# Antibody Fv Variants Against a Ribonuclease P Protein

The target was the protein component of bacterial ribonuclease P.

Target sequence: MGKLSERLTKKEIDELMREGIKIREKSLTFIYKKKESLKVAFIPVGTKKAVERNRLKRKVREIFLKYQDSFKKIWIAIIIPPFVIKRDNLVISKDFERFLWRLKNEEVDININ

Starting Fv sequence: VH: QVQLQESGPGLVKPSETLSLTCTVSGFSVSDYNLHWVRQAPGKGLEWLGVIYHSGETSYNTPFTSRLTISVDTSKNQFSLKLSSVTAADTAVYYCAREGYYASDHWGQGTLVTVSS VL: EIVLTQSPDFQSVTPKEKVTITCRASQSVYYFLHWYQQKPDQSPKLLIKHASILESGIPSRFSGSGSGTDFTLTINSLEAEDAATYYCQQSFSLPDTFGQGTKLEIK

The predicted pose of the binder on its target:
């Protein structure tokens, strides 16, 4: 895939929330499940205004893109609290690095070959 | 068999630091997210914070300036320090292990009284 | 912060009857809602995880349902040993939060 991963549909998000594994990191929470392709949802929480929600999504999406090629055969929902808008990008990046480390080293065969 | 046991002083003076240790067996502290929860006498459960298997921590908002959770892998223990305590910090303190989705094993709890 | 509101606060119940306890979240937690039982002078015990999954070793008279903001714990045919305080807890969004508790007493 040469472009950003496909987006999860509402039905796919519900399935992921029902059946996925939750990994909490310092700033972000990741809910994931093994699948045949990469799909990602960016889910702001605790904010009402569309502009603020879109800013949160954009910030985290831009950081995710740096790691996109390290994720394969997985659906991921990324839960984004409001304080992330003010959080240093380096801190957010470390959440992605710790999530990837856990995926590779702990338990789940995601077919990262 | 999975077990968690809290230990530490039962009495702490106001303004001092409350310090507790959770000793675990049947699993490694480095493999699980580990929580502290407290319960004031006659009251409900209050989540204090978590230490992730990565070593990172997250604390409940009222405690961010006073709470430290740490792990000692060599002793298979994790601990809680709560600074500048008042009578409002009198509670039973529980350590708990996060299993699949939820906290599946809890310690017996230890009462800490903050009194002069 | 996600507030969990349980209902009722107290209930005095007769053995063998069906008991329903509700938990309402101030915003969606999807399925990340868990139920704990706490008997007097004991630590909490996990009953139901992820809205509806019965924890190993818990009697089948306990069940959970719901998603999003509205959740229910059901005890079919109450036993005397079920006298306890029941708490819901969400783990969807930090900080984790508990409901205020529902105390069940035996008539």
């Amino acid at each position: 895939m040469g472009k950003l991963s496909e987006r999860l549909t509402k039905k796919e998000i519900d399935e992921l929330m029902r059946e996925g594994i939750k990994i909490r990191e310092k700033s972000l929470t990741f809910i994931y499940k093994k699948k045949e392709s990469l799909k990602v949802a960016f889910i702001p929480v605790g904010t009402k205004k569309a502009v603020e929600r879109n800013r949160l999504k954009r910030k985290v999406r831009e950081i995710f893109l740096k790691y996109q090629d390290s994720f394969k055969k997985i659906w991921i929902a990324i839960i984004i609290p409001p304080f992330v808008i003010k959080r240093d990008n380096l801190v957010i990046s470390k959440d992605f690095e710790r999530f990837l480390w856990r995926l590779k080293n702990e338990e789940v065969d995601i077919n990262i070959n | 068999q999975v077990q968690l046991q809290e230990s530490g002083p039962g009495l702490v003076k106001p303004s001092e630091t409350l310090s507790l240790t959770c000793t675990v067996s049947g699993f490694s502290v480095s493999d699980y997210n580990l929580h502290w929860v407290r319960q004031a006498p006659g009251k409900g459960l209050e989540w204090l914070g978590v230490i992730y298997h990565s070593g990172e921590t997250s604390y409940n908002t009222p405690f961010t300036s006073r709470l430290t959770i740490s792990v000692d892998t060599s002793k298979n223990q994790f601990s809680l320090k709560l600074s500048s305590v008042t009578a409002a910090d009198t509670a039973v303190y529980y350590c708990a292990r996060e299993g699949y989705y939820a906290s599946d094993h809890w310690g017996q709890g230890t009462l800490v009284t903050v009194s002069s | 912060e996600i507030v969990l509101t349980q209902s009722p606060d107290f209930q005095s119940v007769t053995p063998k009857e069906k008991v329903t306890i509700t938990c309402r979240a101030s915003q969606s937690v999807y399925y990340f809602l868990h139920w704990y039982q706490q008997k007097p002078d004991q630590s909490p015990k996990l009953l139901i995880k992820h809205a509806s999954i019965l924890e190993s070793g818990i009697p089948s008279r306990f069940s959970g349902s719901g998603s999003g903001t509205d959740f229910t714990l059901t005890i079919n045919s109450l036993e005397a040993e079920d006298a306890a305080t029941y708490y819901c807890q969400q783990s969807f969004s930090l900080p984790d939060t508990f409901g205020q508790g529902t105390k069940l007493e035996i008539k």

All structures and outcomes described here were computed, and none was tested experimentally.

## The CDR3 loops and polar contacts

The first step made the heavy-chain change Y100Q in CDR-H3 (each chain is numbered sequentially), where Tyr100 had rested against target Ile21. Owing to this change, the complex was predicted to strengthen. Gln100 only grazed target Gly20, Ile21 and Lys22, so the contacts did not explain the gain. The variant became the parent, the best design so far and the basis for further changes.

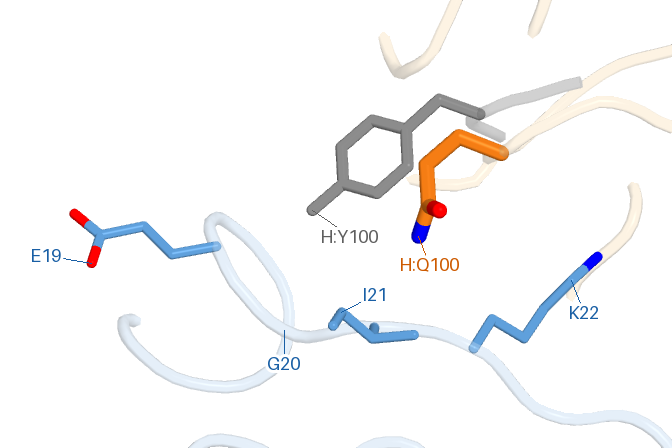
Heavy Y100Q, with the old side chain in gray, the new one in orange, and target Glu19, Gly20, Ile21 and Lys22 in blue. In every panel, a dashed line is a polar contact in that particular model; the description keeps to bonds found in a majority of the models.

Light D96E lengthened a CDR-L3 aspartate that formed a salt bridge with target Arg24. The variant was predicted to underperform the parent and was set aside. Glu96 kept the bridge and also lay against the arginine, which suggested that charge alone was insufficient and that the shorter acid fitted better.

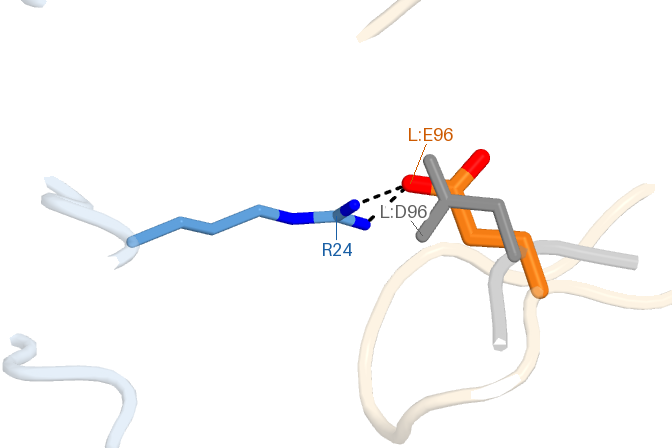
Light D96E beside target Arg24.

Heavy H53A removed a CDR-H2 imidazole that leaned on target Arg102 and hydrogen-bonded to it. Following this change, the Fv was expected to bind about as strongly as before. Ala53 scarcely reached the arginine, implying that the histidine's contacts contributed little in this parent. His53 was nevertheless retained.

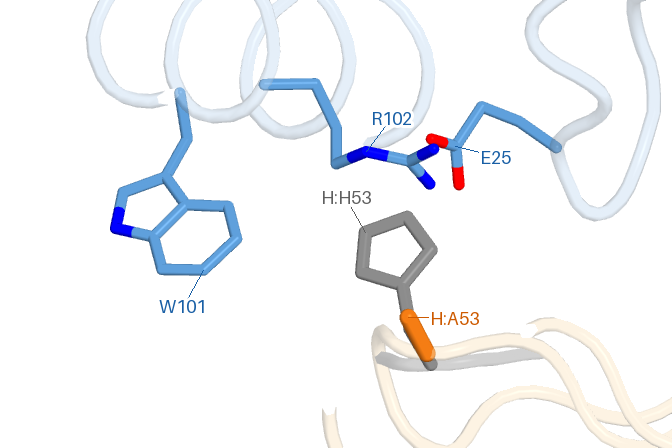
Heavy H53A with target Glu25, Trp101 and Arg102.

Light Y31F took the hydroxyl from a CDR-L1 tyrosine that lay along the target's helical Asp14, Met17 and Arg18 and hydrogen-bonded to Asp14. Introducing it decreased the predicted affinity, and Tyr31 stayed. Phenylalanine covered the same residues but could not form the hydrogen bond, making that bond the likely source of the difference.

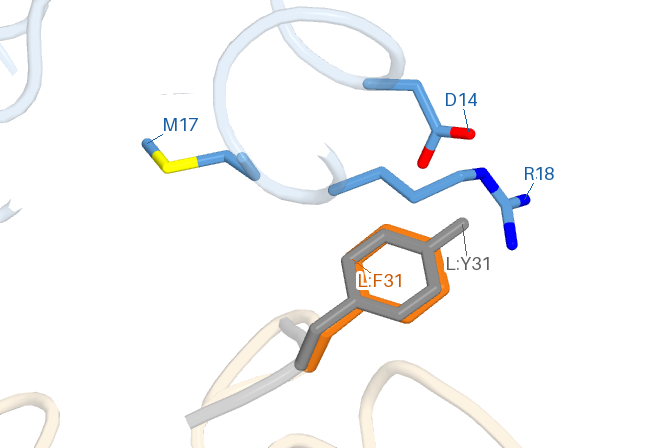
Light Y31F with target Asp14, Met17 and Arg18.

## CDR-H2 and the target loop around Lys26

Heavy Y52R replaced a tyrosine that spanned target Arg24, Glu25 and Lys26 and hydrogen-bonded to the Glu25 backbone. The modelled complex weakened as a result, and the change was dropped. Arg52 bonded to the backbones of Arg24 and Glu25 but no longer met Lys26, while light Ser91 lost its backbone hydrogen bond to Arg24. A neutral ring probably suited this largely basic stretch better than another positive charge.

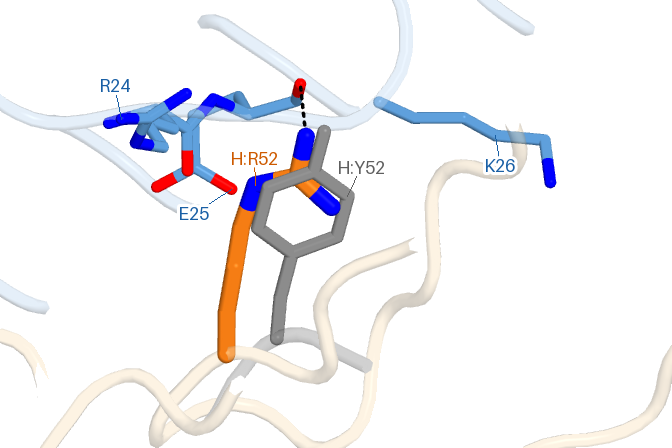
Heavy Y52R beside target Arg24, Glu25 and Lys26.

The next step, heavy S58R, enlarged a serine that only brushed target Lys26. This variant fell behind the parent in the predictions and was not kept. Arg58 gained a hydrogen bond to the Lys26 backbone, but heavy Glu56 lost both its packing and its salt bridge with target Arg98. The new cation may have disturbed an interaction worth more than the one it added.

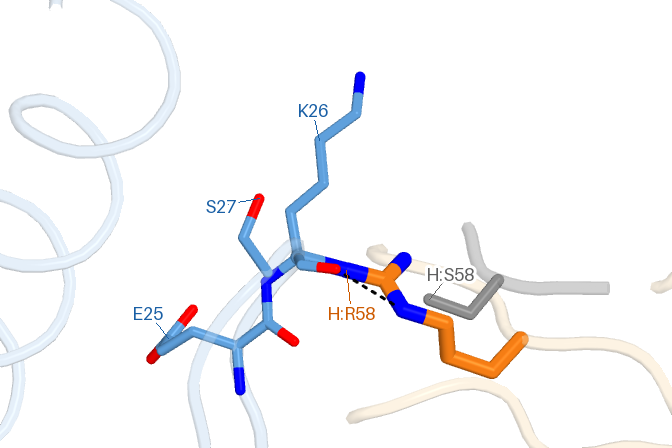
Heavy S58R near target Glu25, Lys26 and Ser27.

## The light chain and the hydrophobic surface

Light F92L altered a CDR-L3 phenylalanine in contact with target Met17, Val45 and Ile79. Following this change, the Fv was predicted to bind more strongly, and it became the new parent. Leu92 made a narrower contact, resting on Ile79. A smaller, branched side chain may have settled more easily against the target strand while keeping the site nonpolar.

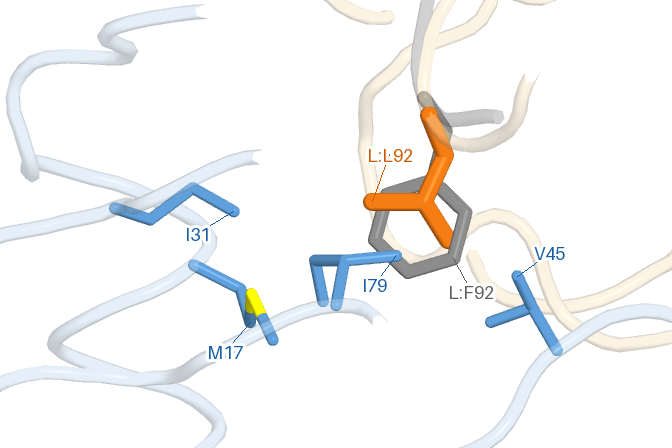
Light F92L among target Met17, Ile31, Val45 and Ile79.

Light Y30F removed the hydroxyl of a CDR-L1 tyrosine lying on target Met17. Its introduction left the computed affinity essentially unchanged, so the parent kept Tyr30. Phe30 touched both Met17 and Ile43, and light Leu94 came against target Arg24. In contrast to neighbouring light Tyr31, this position appeared to have little use for its hydroxyl.

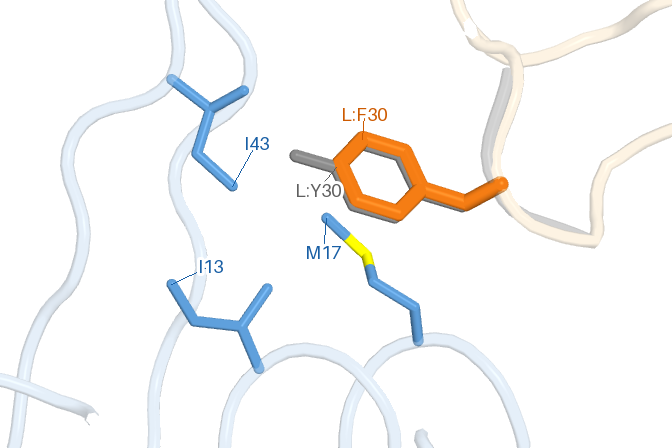
Light Y30F with target Ile13, Met17 and Ile43.

Light L92R exchanged the leucine resting on target Ile79 for arginine. With this change, the predicted complex weakened greatly, and Leu92 was retained. No reliable binding arrangement emerged, so the new contacts could not be described. A plausible cause was the cost of burying a long, charged side chain against a nonpolar surface.

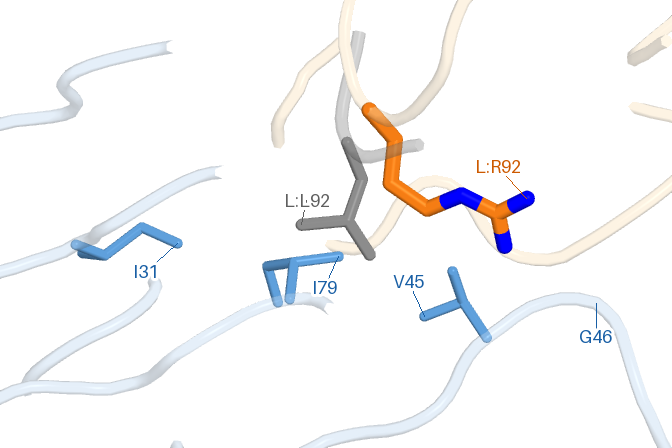
Light L92R with target Ile31, Val45, Gly46 and Ile79.

At the adjacent position, light S93M replaced a serine that touched target Val45. The variant outperformed the parent in the predictions and took its place. Met93 kept the Val45 contact and extended to Gly46 and Pro81, probably because its flexible, nonpolar chain could follow these target loops. New heavy-chain contacts may also have helped: Asn33 hydrogen-bonded to the backbone of target Arg24, His53 bonded to target Glu25, and Ser54 met target Arg98.

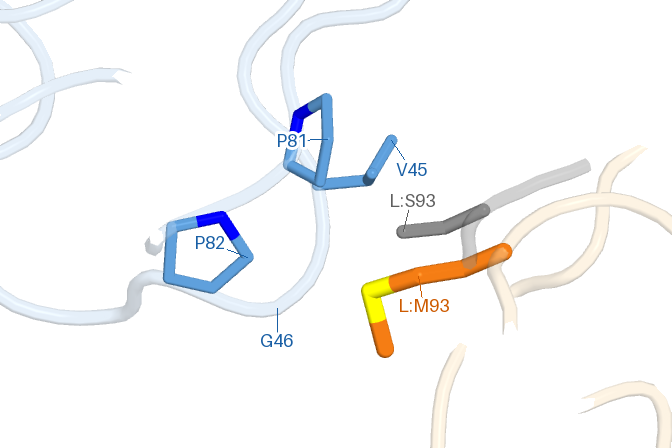
Light S93M beside target Val45, Gly46, Pro81 and Pro82.

## The target's basic residues and their surroundings

Light S91D replaced a serine that hydrogen-bonded to target Lys22 through its side chain, and to Lys22 and Arg24 through its backbone. After this change, the Fv was expected to bind about as well as before, and Ser91 stayed. Asp91 formed a salt bridge with Lys22 and kept the backbone bond to Arg24, while the backbone of heavy Tyr101 also bonded to Lys22. These gains may have been offset as light Gln27 lost its bond to the target Gly46 backbone and light Leu94 parted from Arg24.

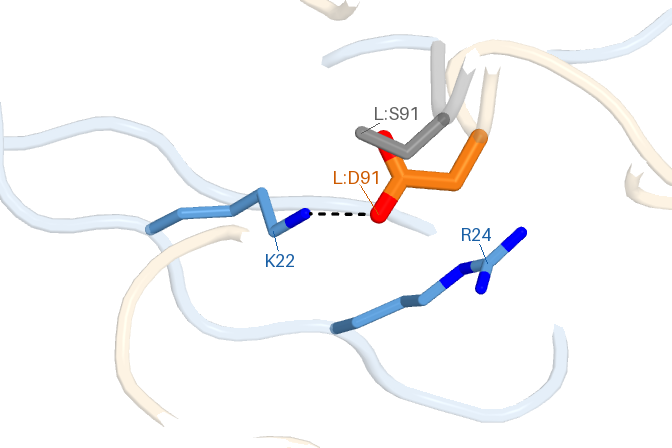
Light S91D with target Lys22 and Arg24.

Light L94D placed an acid where leucine had lain against target Arg24. Introducing it lowered the predicted affinity, and it was discarded. Asp94 did form a salt bridge with the arginine, but heavy Asn33 lost its bond to the Arg24 backbone, and heavy Tyr52 withdrew from target Glu25 and Lys26. Because Arg24 already paired with heavy Glu98 and light Asp96, another acid may have crowded the site with negative charge.

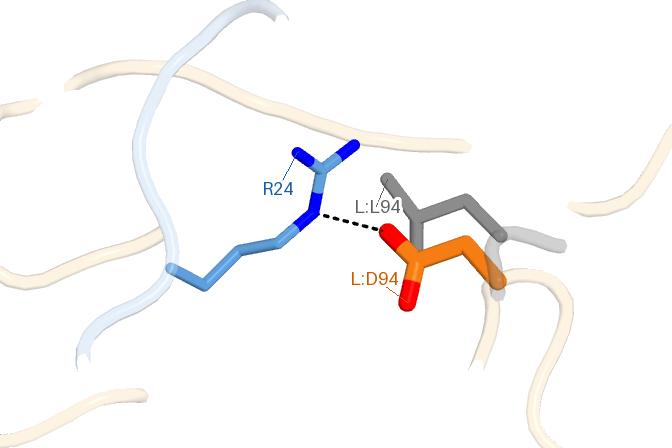
Light L94D beside target Arg24.

Light M93F put a ring in place of the methionine touching target Val45, Gly46 and Pro81. Owing to this change, the modelled complex weakened, and Met93 remained. Phe93 contacted Val45 and Ile79 but left Gly46 and Pro81. Heavy Asn33 and His53 also lost their respective bonds to target Arg24 and Glu25, and heavy Tyr52 separated from target Lys26. Since methionine surpassed both serine and phenylalanine, the position seemed to reward reach combined with flexibility.

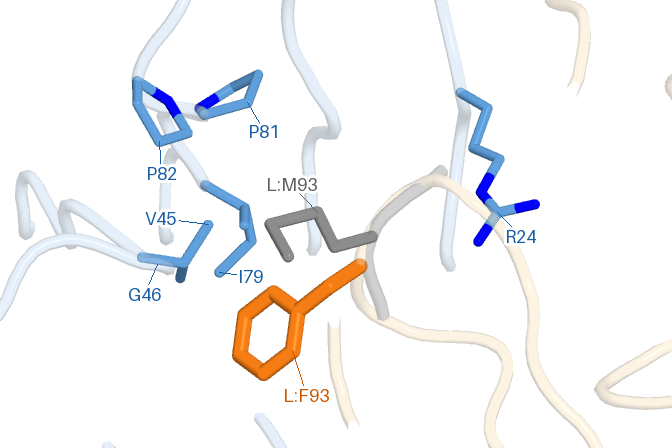
Light M93F with target residues including Val45, Gly46, Ile79 and Pro81.

Heavy E56Y replaced a CDR-H2 glutamate that lay against target Lys26 and formed salt bridges with both Lys26 and Arg98. The variant was computed to underperform the parent and was not carried forward. Tyr56 touched both residues without pairing with their charges, which probably accounted for much of the decline. Heavy Asn33 also lost its bond to target Arg24, and heavy Tyr52 its contact with target Glu25 and Lys26.

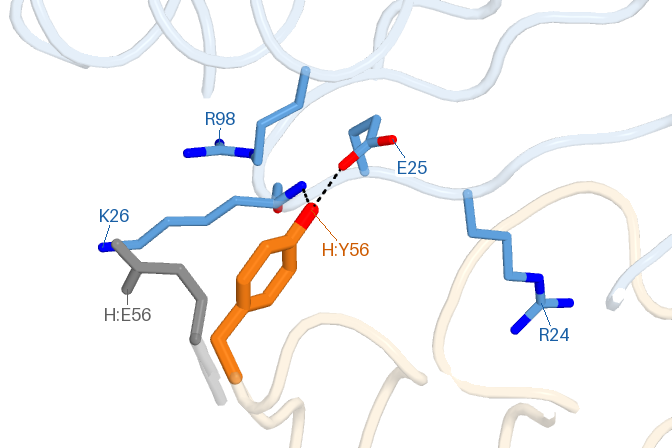
Heavy E56Y with target Arg24, Glu25, Lys26 and Arg98.

Light F32L shortened a CDR-L1 residue nestled among target Met17, Lys22 and Ile31. Following this change, predicted binding was about as strong as before, and the parent kept Phe32. Leu32 touched only Lys22, to which the heavy Tyr101 backbone gained a hydrogen bond. Either that bond compensated, or the ring's other contacts mattered little.

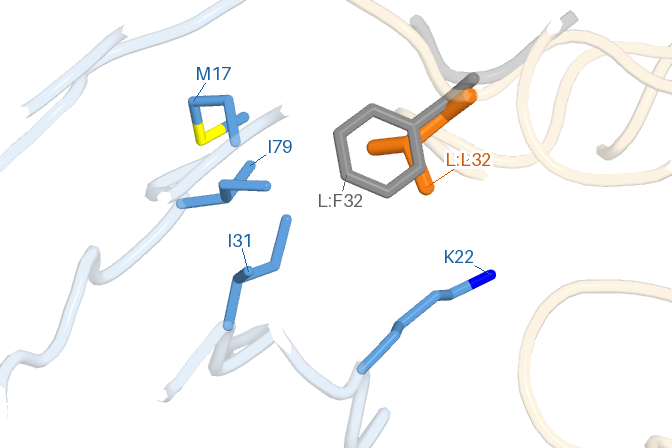
Light F32L among target Met17, Lys22, Ile31 and Ile79.

## The interface as a whole

The best design combined heavy Y100Q with light F92L and S93M. It ranked far above the starting Fv in the predictions, and its interface was modelled with confidence.

Final Fv sequence: VH: QVQLQESGPGLVKPSETLSLTCTVSGFSVSDYNLHWVRQAPGKGLEWLGVIYHSGETSYNTPFTSRLTISVDTSKNQFSLKLSSVTAADTAVYYCAREGQYASDHWGQGTLVTVSS VL: EIVLTQSPDFQSVTPKEKVTITCRASQSVYYFLHWYQQKPDQSPKLLIKHASILESGIPSRFSGSGSGTDFTLTINSLEAEDAATYYCQQSLMLPDTFGQGTKLEIK

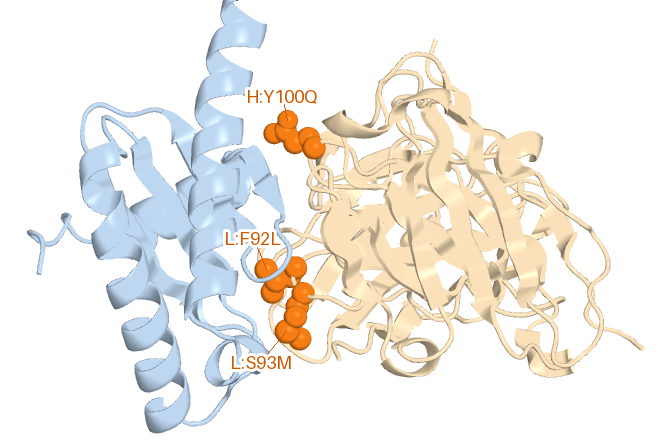
The final complex, with the target in pale blue, the Fv in pale orange, and side chains that differ from the start as orange spheres.

On the target's hydrophobic surface, the predictions favored nonpolar side chains without rings: leucine at light 92 against target Val45 and Ile79, and methionine at light 93 reaching target Gly46 and Pro81. Among the target's basic residues, they favored a short acid at light 96 and leucine at light 94 for Arg24, an acid at heavy 56 for Lys26 and Arg98, and tyrosine at heavy 52 across Arg24 to Lys26. Light 31 did better with a hydroxyl for target Asp14, and heavy 100 with glutamine than with tyrosine.

Heavy 53 and light 30, 32 and 91 tolerated the single alternative tried at each. The predictions argued against arginine at heavy 52 or 58, an additional acid at light 94 and, most strongly, arginine at light 92. A new salt bridge or hydrogen bond brought no predicted benefit when it came at the expense of established contacts elsewhere.